A cysteine at the tip of a Pro-Cys-Arg turn marks this site on ferredoxin:thioredoxin reductase from an unclassified Planctomycetota organism. A helix lies on one side of it and a loop bearing cysteine and histidine on the other. The binder is a nanobody, numbered sequentially along its chain. All structures and effects on binding are computational judgements, not measurements.

Target sequence: MKEAIAGTDSKKRSLDLVEREVRERLEKWVAGTPYRFNPETSIVDTIIRGIAIRKIKAGDEYCPCRVLTGDVKKDARVVCPCVFSRAEIENDGICLCHLFVGPNYKG

Starting nanobody: DVQLVESGGGLVQPGGSLRLSCAASESILSIDAMAWYRQGPGEQRELVAVIYAIGLTYYADSVKGRFTISRDNAKNMVYLLMSNLRPEDTAVYYCNRGARRPWGQGTQVTVSS

A model of the two together, with the target as the first chain:
């Protein structure tokens, strides 16, 4: 099946598709909150790529800044947006991975 | 709680190099993302680099190609290797887990001829 899928090109297209799906999901989520994506677009792009890598390699959209235990139930807590994000944004103005910021954040 | 201590700053001429160190009080194998920030005179603190748990890195545009963030899990250390330093890199540098308070004392880097 070498002609059906080129290895490097196939992996790139798959990652790009997953990145788009992740971005669309997170855009919908954040729109329902008082938060926003970090205005530094290059870090947002980096984080979304990290989430996409996690989905491909580990089976779900886990936050790239969190260490996984390998236990699906425990790791569910760190699927982006993880259970810690709201408290971190409220306390620090930005979540741990730098993806989401509060309304008063200044870059 | 993990305590982080910055070191390795100093006075260096333009074009020079420094390696900053961030010593963690506990194992960093379970530590999430680690970041370096800097704050120049009269400036707001700005993000410089991040190393994520999956090994992915981020660099601010102003330091791309010149700075390298890395971690040594066995030594509980995070590093920032700074090369081809410029006067605008003069700042107090801080390491942090995200942007958690309180911030450490930082380490001063001064790039001057």

In this first baseline, the binder's Ala33 and Ala53 form backbone hydrogen bonds with the target's Cys65 and Pro64, respectively. The binder's CDR2 lies along the helix, and its framework Tyr37 and Leu47 meet the target's His98. Each mutant is compared with the current baseline.

## Mutant 1: Ser30Ala and Tyr52His

This pair of mutations sharply impairs predicted binding. In CDR1, Ser30 only grazes the target's Val67, whereas Tyr52 in CDR2 rests against Ile47, Pro64, Cys65 and Cys97 and hydrogen-bonds to the Cys97 backbone. The mutant cannot be placed reliably. Smaller, more polar histidine may suit that nonpolar patch poorly, but neither mutation is isolated.

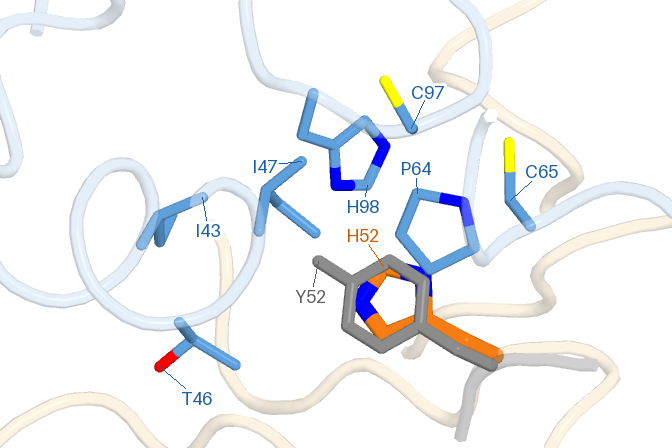
Tyr52His (old side chain gray, new orange) among target residues in blue, including Ile47, Pro64, Cys65 and Cys97. The close-ups each come from a single predicted structure, whose polar contacts are dashed; the description keeps to bonds found in a majority of the models.

## Mutant 2: Tyr58Ser

The Tyr58Ser mutant's predicted affinity decreases. Tyr58 in CDR2 covers the target's helix residues Ser42 and Ile43, while serine retains only Ile43. The ring probably supplies surface that a short side chain cannot.

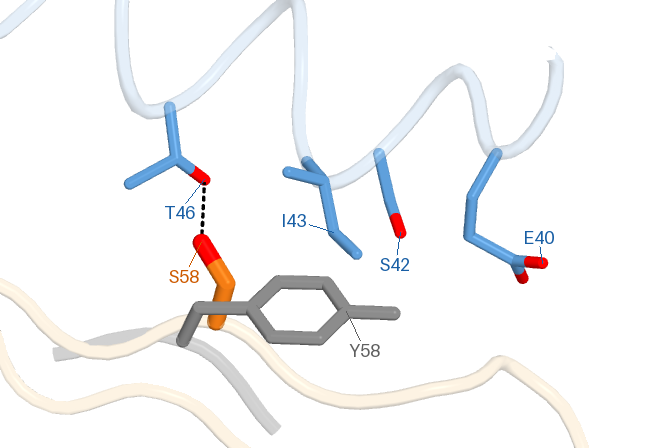
Tyr58Ser with the target's Ser42, Ile43 and Thr46.

## Mutant 3: Tyr58Leu

When Tyr58Leu is introduced, the modelled complex is much weaker. No dependable arrangement emerges to replace tyrosine's contacts with the target's Ser42 and Ile43. Hydrophobicity alone seems insufficient here, since leucine offers it without the flat ring or hydroxyl.

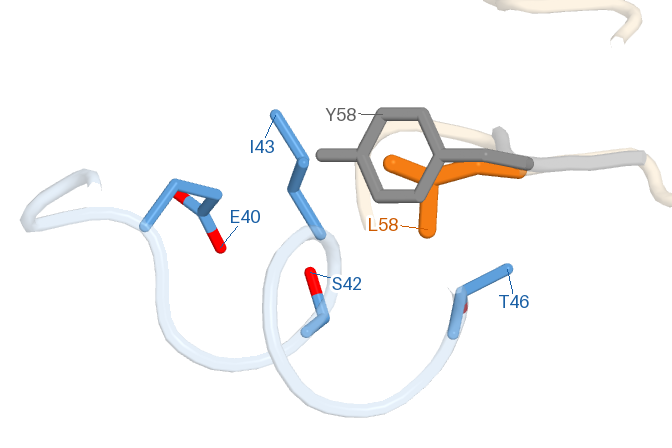
Tyr58Leu beside the target's Ser42, Ile43 and Thr46.

## Mutant 4: Leu56Asp

Swapping in Leu56Asp is expected to leave a far weaker binder. Leu56 in CDR2 leans on the target's Thr46, and with aspartate the binding geometry becomes uncertain. A carboxylate pressed against the helix would probably lose water without adequate compensation.

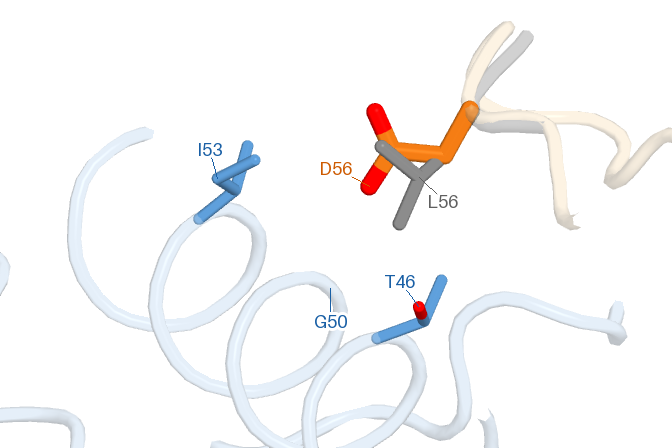
Leu56Asp, laid onto the earlier design's pose, with the target's Thr46, Gly50 and Ile53.

## Mutant 5: Tyr58Thr

For Tyr58Thr, computed binding is much lower, and the mutant has no trustworthy placement. Threonine keeps a hydroxyl but probably cannot span the target's Ser42 and Ile43 as tyrosine does. The contacts do not explain why it fares worse than serine.

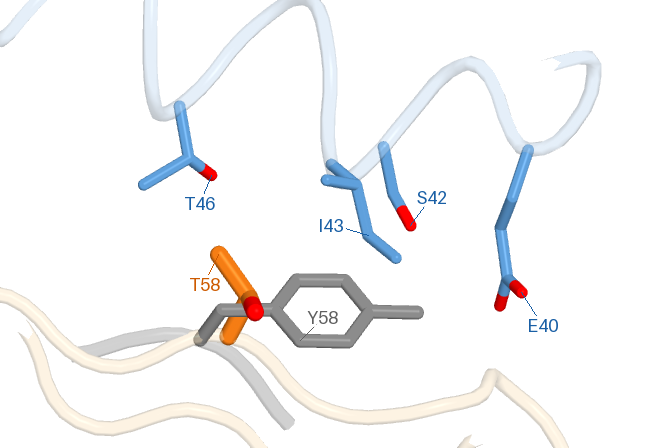
Tyr58Thr near the target's Ser42, Ile43 and Thr46.

## Mutant 6: Ile54Val

Ile54Val impairs predicted binding. Ile54 in CDR2 bridges the target's Gly50 and Arg54 in the helix and Pro64 in the loop, but valine keeps only Arg54. Glycine leaves room on a helix surface, which isoleucine's extra carbon apparently helps fill.

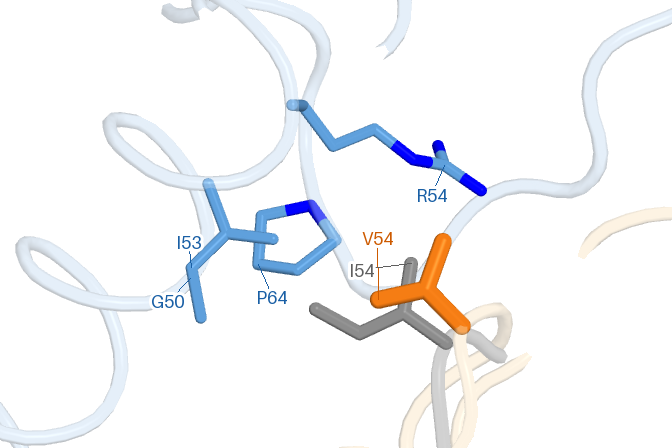
Ile54Val with the target's Gly50, Arg54 and Pro64.

## Mutant 7: Arg100Tyr

The computed affinity of Arg100Tyr decreases. Arg100 in CDR3 only brushes the target's Asp92, yet the tyrosine mutant is not docked with confidence. Losing a positive charge near the acidic Glu88 and Asp92 may matter more than that light contact suggests.

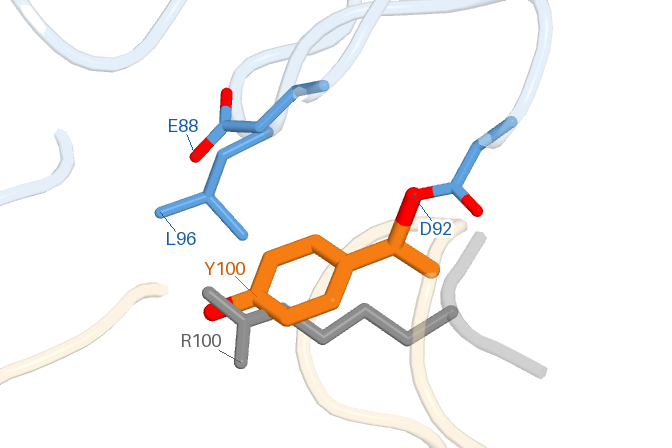
Arg100Tyr with the target's Glu88, Asp92 and Leu96.

## Mutant 8: Ser30Gly and Tyr58Arg

With Ser30Gly and Tyr58Arg, the predicted complex is much weaker, and its geometry is unresolved. Ser30 has only marginal contact with the target's Val67, so losing the ring over Ser42 and Ile43 is the likelier cause. That fits the other Tyr58 mutants, although glycine may contribute.

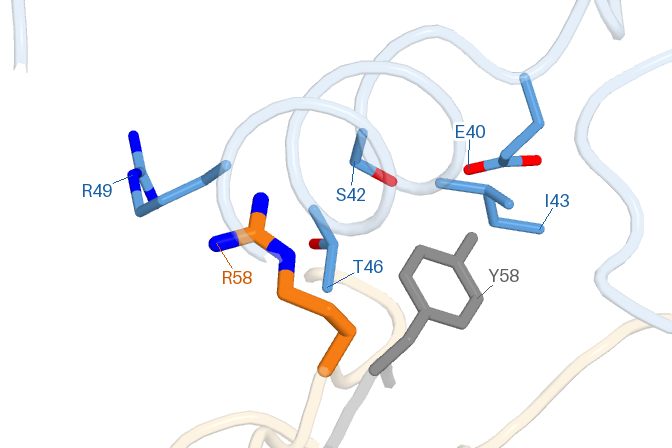
Tyr58Arg with target residues including Ser42, Ile43 and Arg49.

## Mutant 9: Tyr52Met

Swapping in Tyr52Met gives a stronger predicted binder. Methionine keeps the target's Ile47, Pro64 and Cys65 and adds Thr46, while giving up Cys97 and the hydrogen bond to its backbone. A flexible nonpolar chain seems to fit between helix and loop better than a rigid ring. This mutant becomes the baseline.

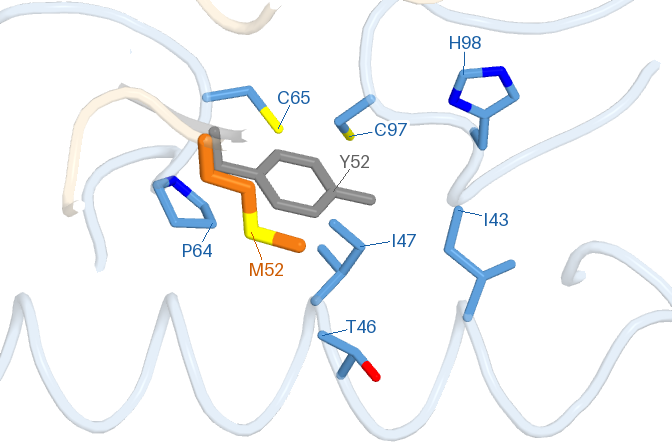
Tyr52Met among the target's Thr46, Ile47, Pro64, Cys65 and Cys97.

## Mutant 10: Gly98Arg

For Gly98Arg, modelled binding is lower. The binder's Gly98 in CDR3 skims the target's Leu96 and His98. Arginine makes firmer contact with Leu96 but brings its charge close to the target's Arg66, and the binder's Ala53 loses Val67. Repulsion plausibly outweighs the added contact.

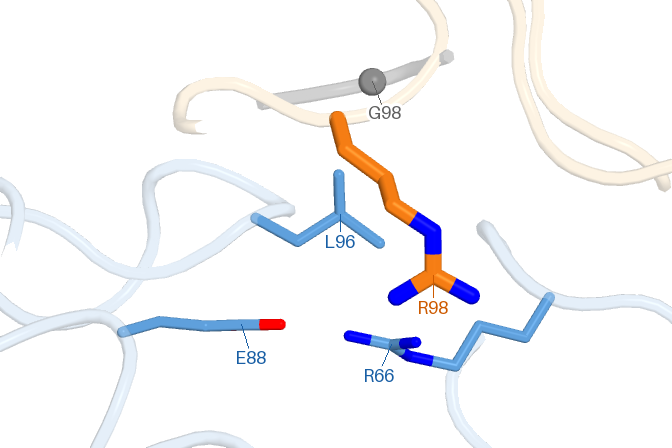
Gly98Arg, with the old binder laid onto the new pose, and the target's Arg66, Glu88 and Leu96.

## Mutant 11: Val50Met

Val50Met improves predicted binding. The binder's Val50 in CDR2 hardly reaches the target's Ile43 and His98, whereas methionine settles against Cys97 and His98. The longer side chain probably fills space that valine leaves empty. It joins Met52 in the baseline.

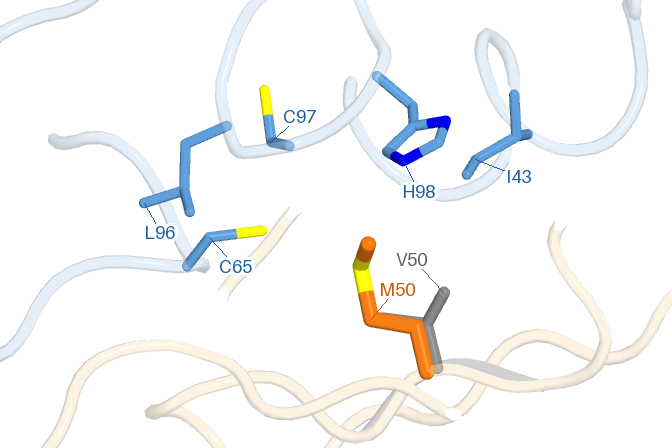
Val50Met with the target's Ile43, Cys97 and His98.

## Mutant 12: Ala33Ser

The Ala33Ser mutant's predicted affinity is essentially maintained. Both residues at this CDR1 position touch the target's Cys65 and share a backbone hydrogen bond with it. That bond needs no particular side chain, which may explain the tolerance. The baseline keeps alanine.

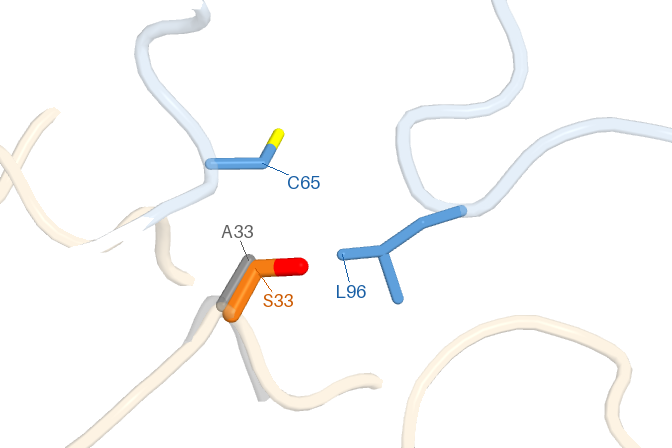
Ala33Ser beside the target's Cys65 and Leu96.

## Mutant 13: Thr57Trp

When Thr57Trp is introduced, the modelled complex is weaker. Threonine and tryptophan at this CDR2 position both just graze the target's Thr46, so the added bulk gains no interface. The contacts leave the loss unexplained.

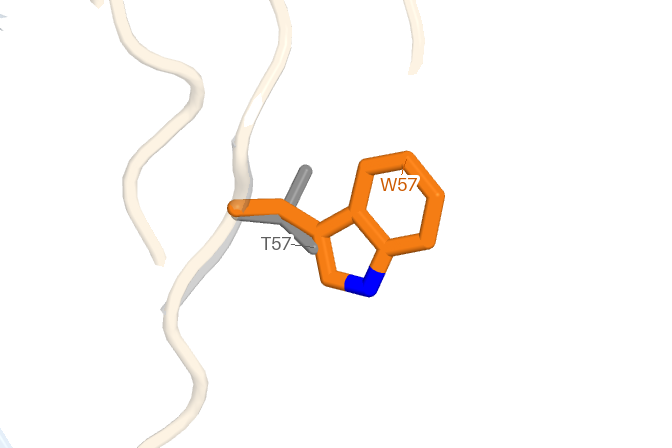
Thr57Trp, with no target residue close enough to be drawn.

## Mutant 14: Ala53Lys and Tyr58Arg

Swapping in Ala53Lys and Tyr58Arg is predicted to leave a far weaker binder, with no reliable docking. Ala53 nestles against the target's Cys65, Arg66 and Val67 and hydrogen-bonds to Pro64, while Tyr58 now covers Ser42, Ile43 and Thr46. Lysine could crowd the loop and repel Arg66, but losing Tyr58 might alone account for the result.

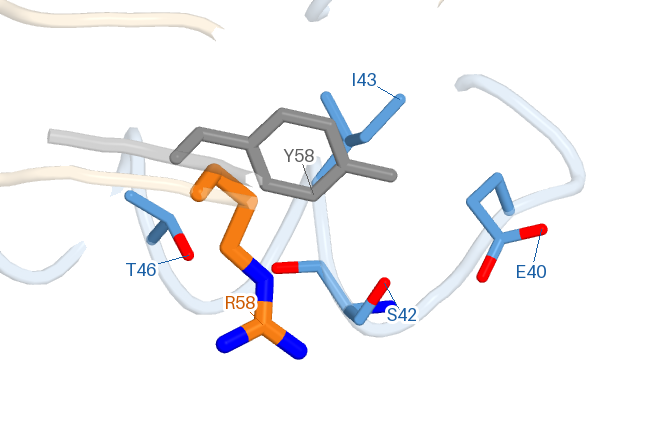
Tyr58Arg with the target's Glu40, Ser42, Ile43 and Thr46.

## Mutant 15: Ile31Tyr

For Ile31Tyr, computed binding is about steady. Either side chain at this CDR1 position makes only glancing contact with the target's Val67, suggesting a peripheral site where a ring adds little. The baseline retains isoleucine.

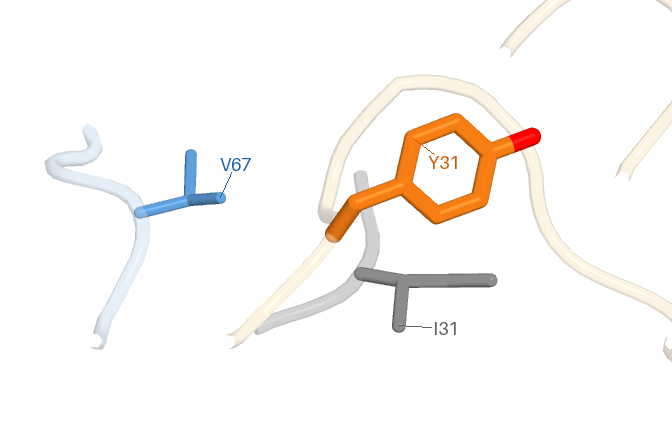
Ile31Tyr near the target's Val67.

## Mutant 16: Asp32Gly and Ala99Pro

Together, Asp32Gly and Ala99Pro improve predicted binding. In CDR1, Asp32 contacts the target's Arg66 and Leu96, with a salt bridge to Arg66 and a hydrogen bond to the Val67 backbone. Glycine gives these up and merely brushes Cys65 and Val67. In CDR3, Ala99 has only faint contacts, whereas proline sits against the target's Ile94, Leu96 and His98.

Elsewhere, the binder's Met50 shifts from Cys97 and His98 to Cys65, its Arg100 closes on Asp92, and its Ala53 loses Val67. Proline's nonpolar ring may suit this loop, and glycine may let the binder resettle, but their contributions cannot be separated. Both are carried forward.

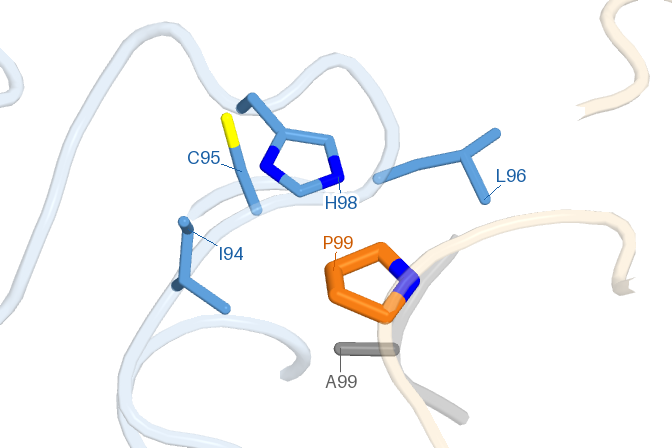
Ala99Pro with the target's Ile94, Cys95, Leu96 and His98.

## The resulting design

The best design carries Asp32Gly, Val50Met, Tyr52Met and Ala99Pro. It has a confidently modelled interface and is predicted to bind far better than the starting nanobody.

Final nanobody: DVQLVESGGGLVQPGGSLRLSCAASESILSIGAMAWYRQGPGEQRELVAMIMAIGLTYYADSVKGRFTISRDNAKNMVYLLMSNLRPEDTAVYYCNRGPRRPWGQGTQVTVSS

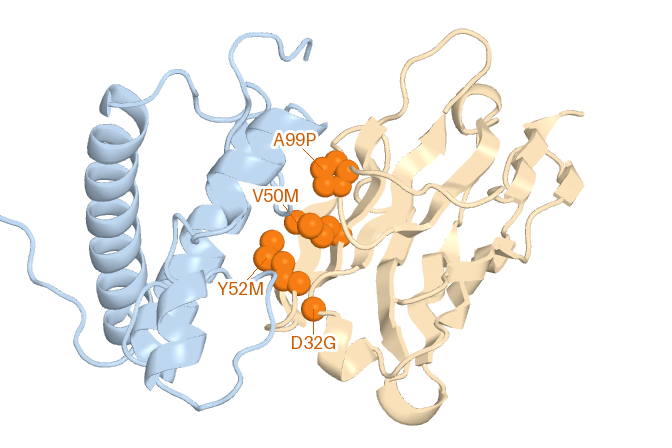
The whole final complex, with the target pale blue, the binder pale orange and side chains that differ from the start as orange spheres.

## What the predictions favor

The predictions favor a nonpolar CDR2 surface fitted between the target's helix and its Pro64–Cys65 turn. Binder positions 50 and 52 do best with flexible methionines, position 54 with isoleucine reaching Gly50 and Pro64, and position 56 with leucine against Thr46. Tyr58, which covers Ile43 and in the final model hydrogen-bonds to Ser42, outperforms every replacement tried. Small residues at binder positions 33 and 53 accompany the backbone hydrogen bonds to the turn.

On the other flank, the binder's Tyr37 and Leu47 hold the target's His98. Pro99, tested only with Gly32, covers Ile94 and Leu96, and Arg100 forms a salt bridge with the target's Glu88.

The models disfavor removing Tyr58 or Arg100, shortening Ile54, placing aspartate at 56 or tryptophan at 57, and bringing positive charge near the target's Arg66. They favor close nonpolar fit even where the starting design's salt bridge or a hydrogen bond is given up.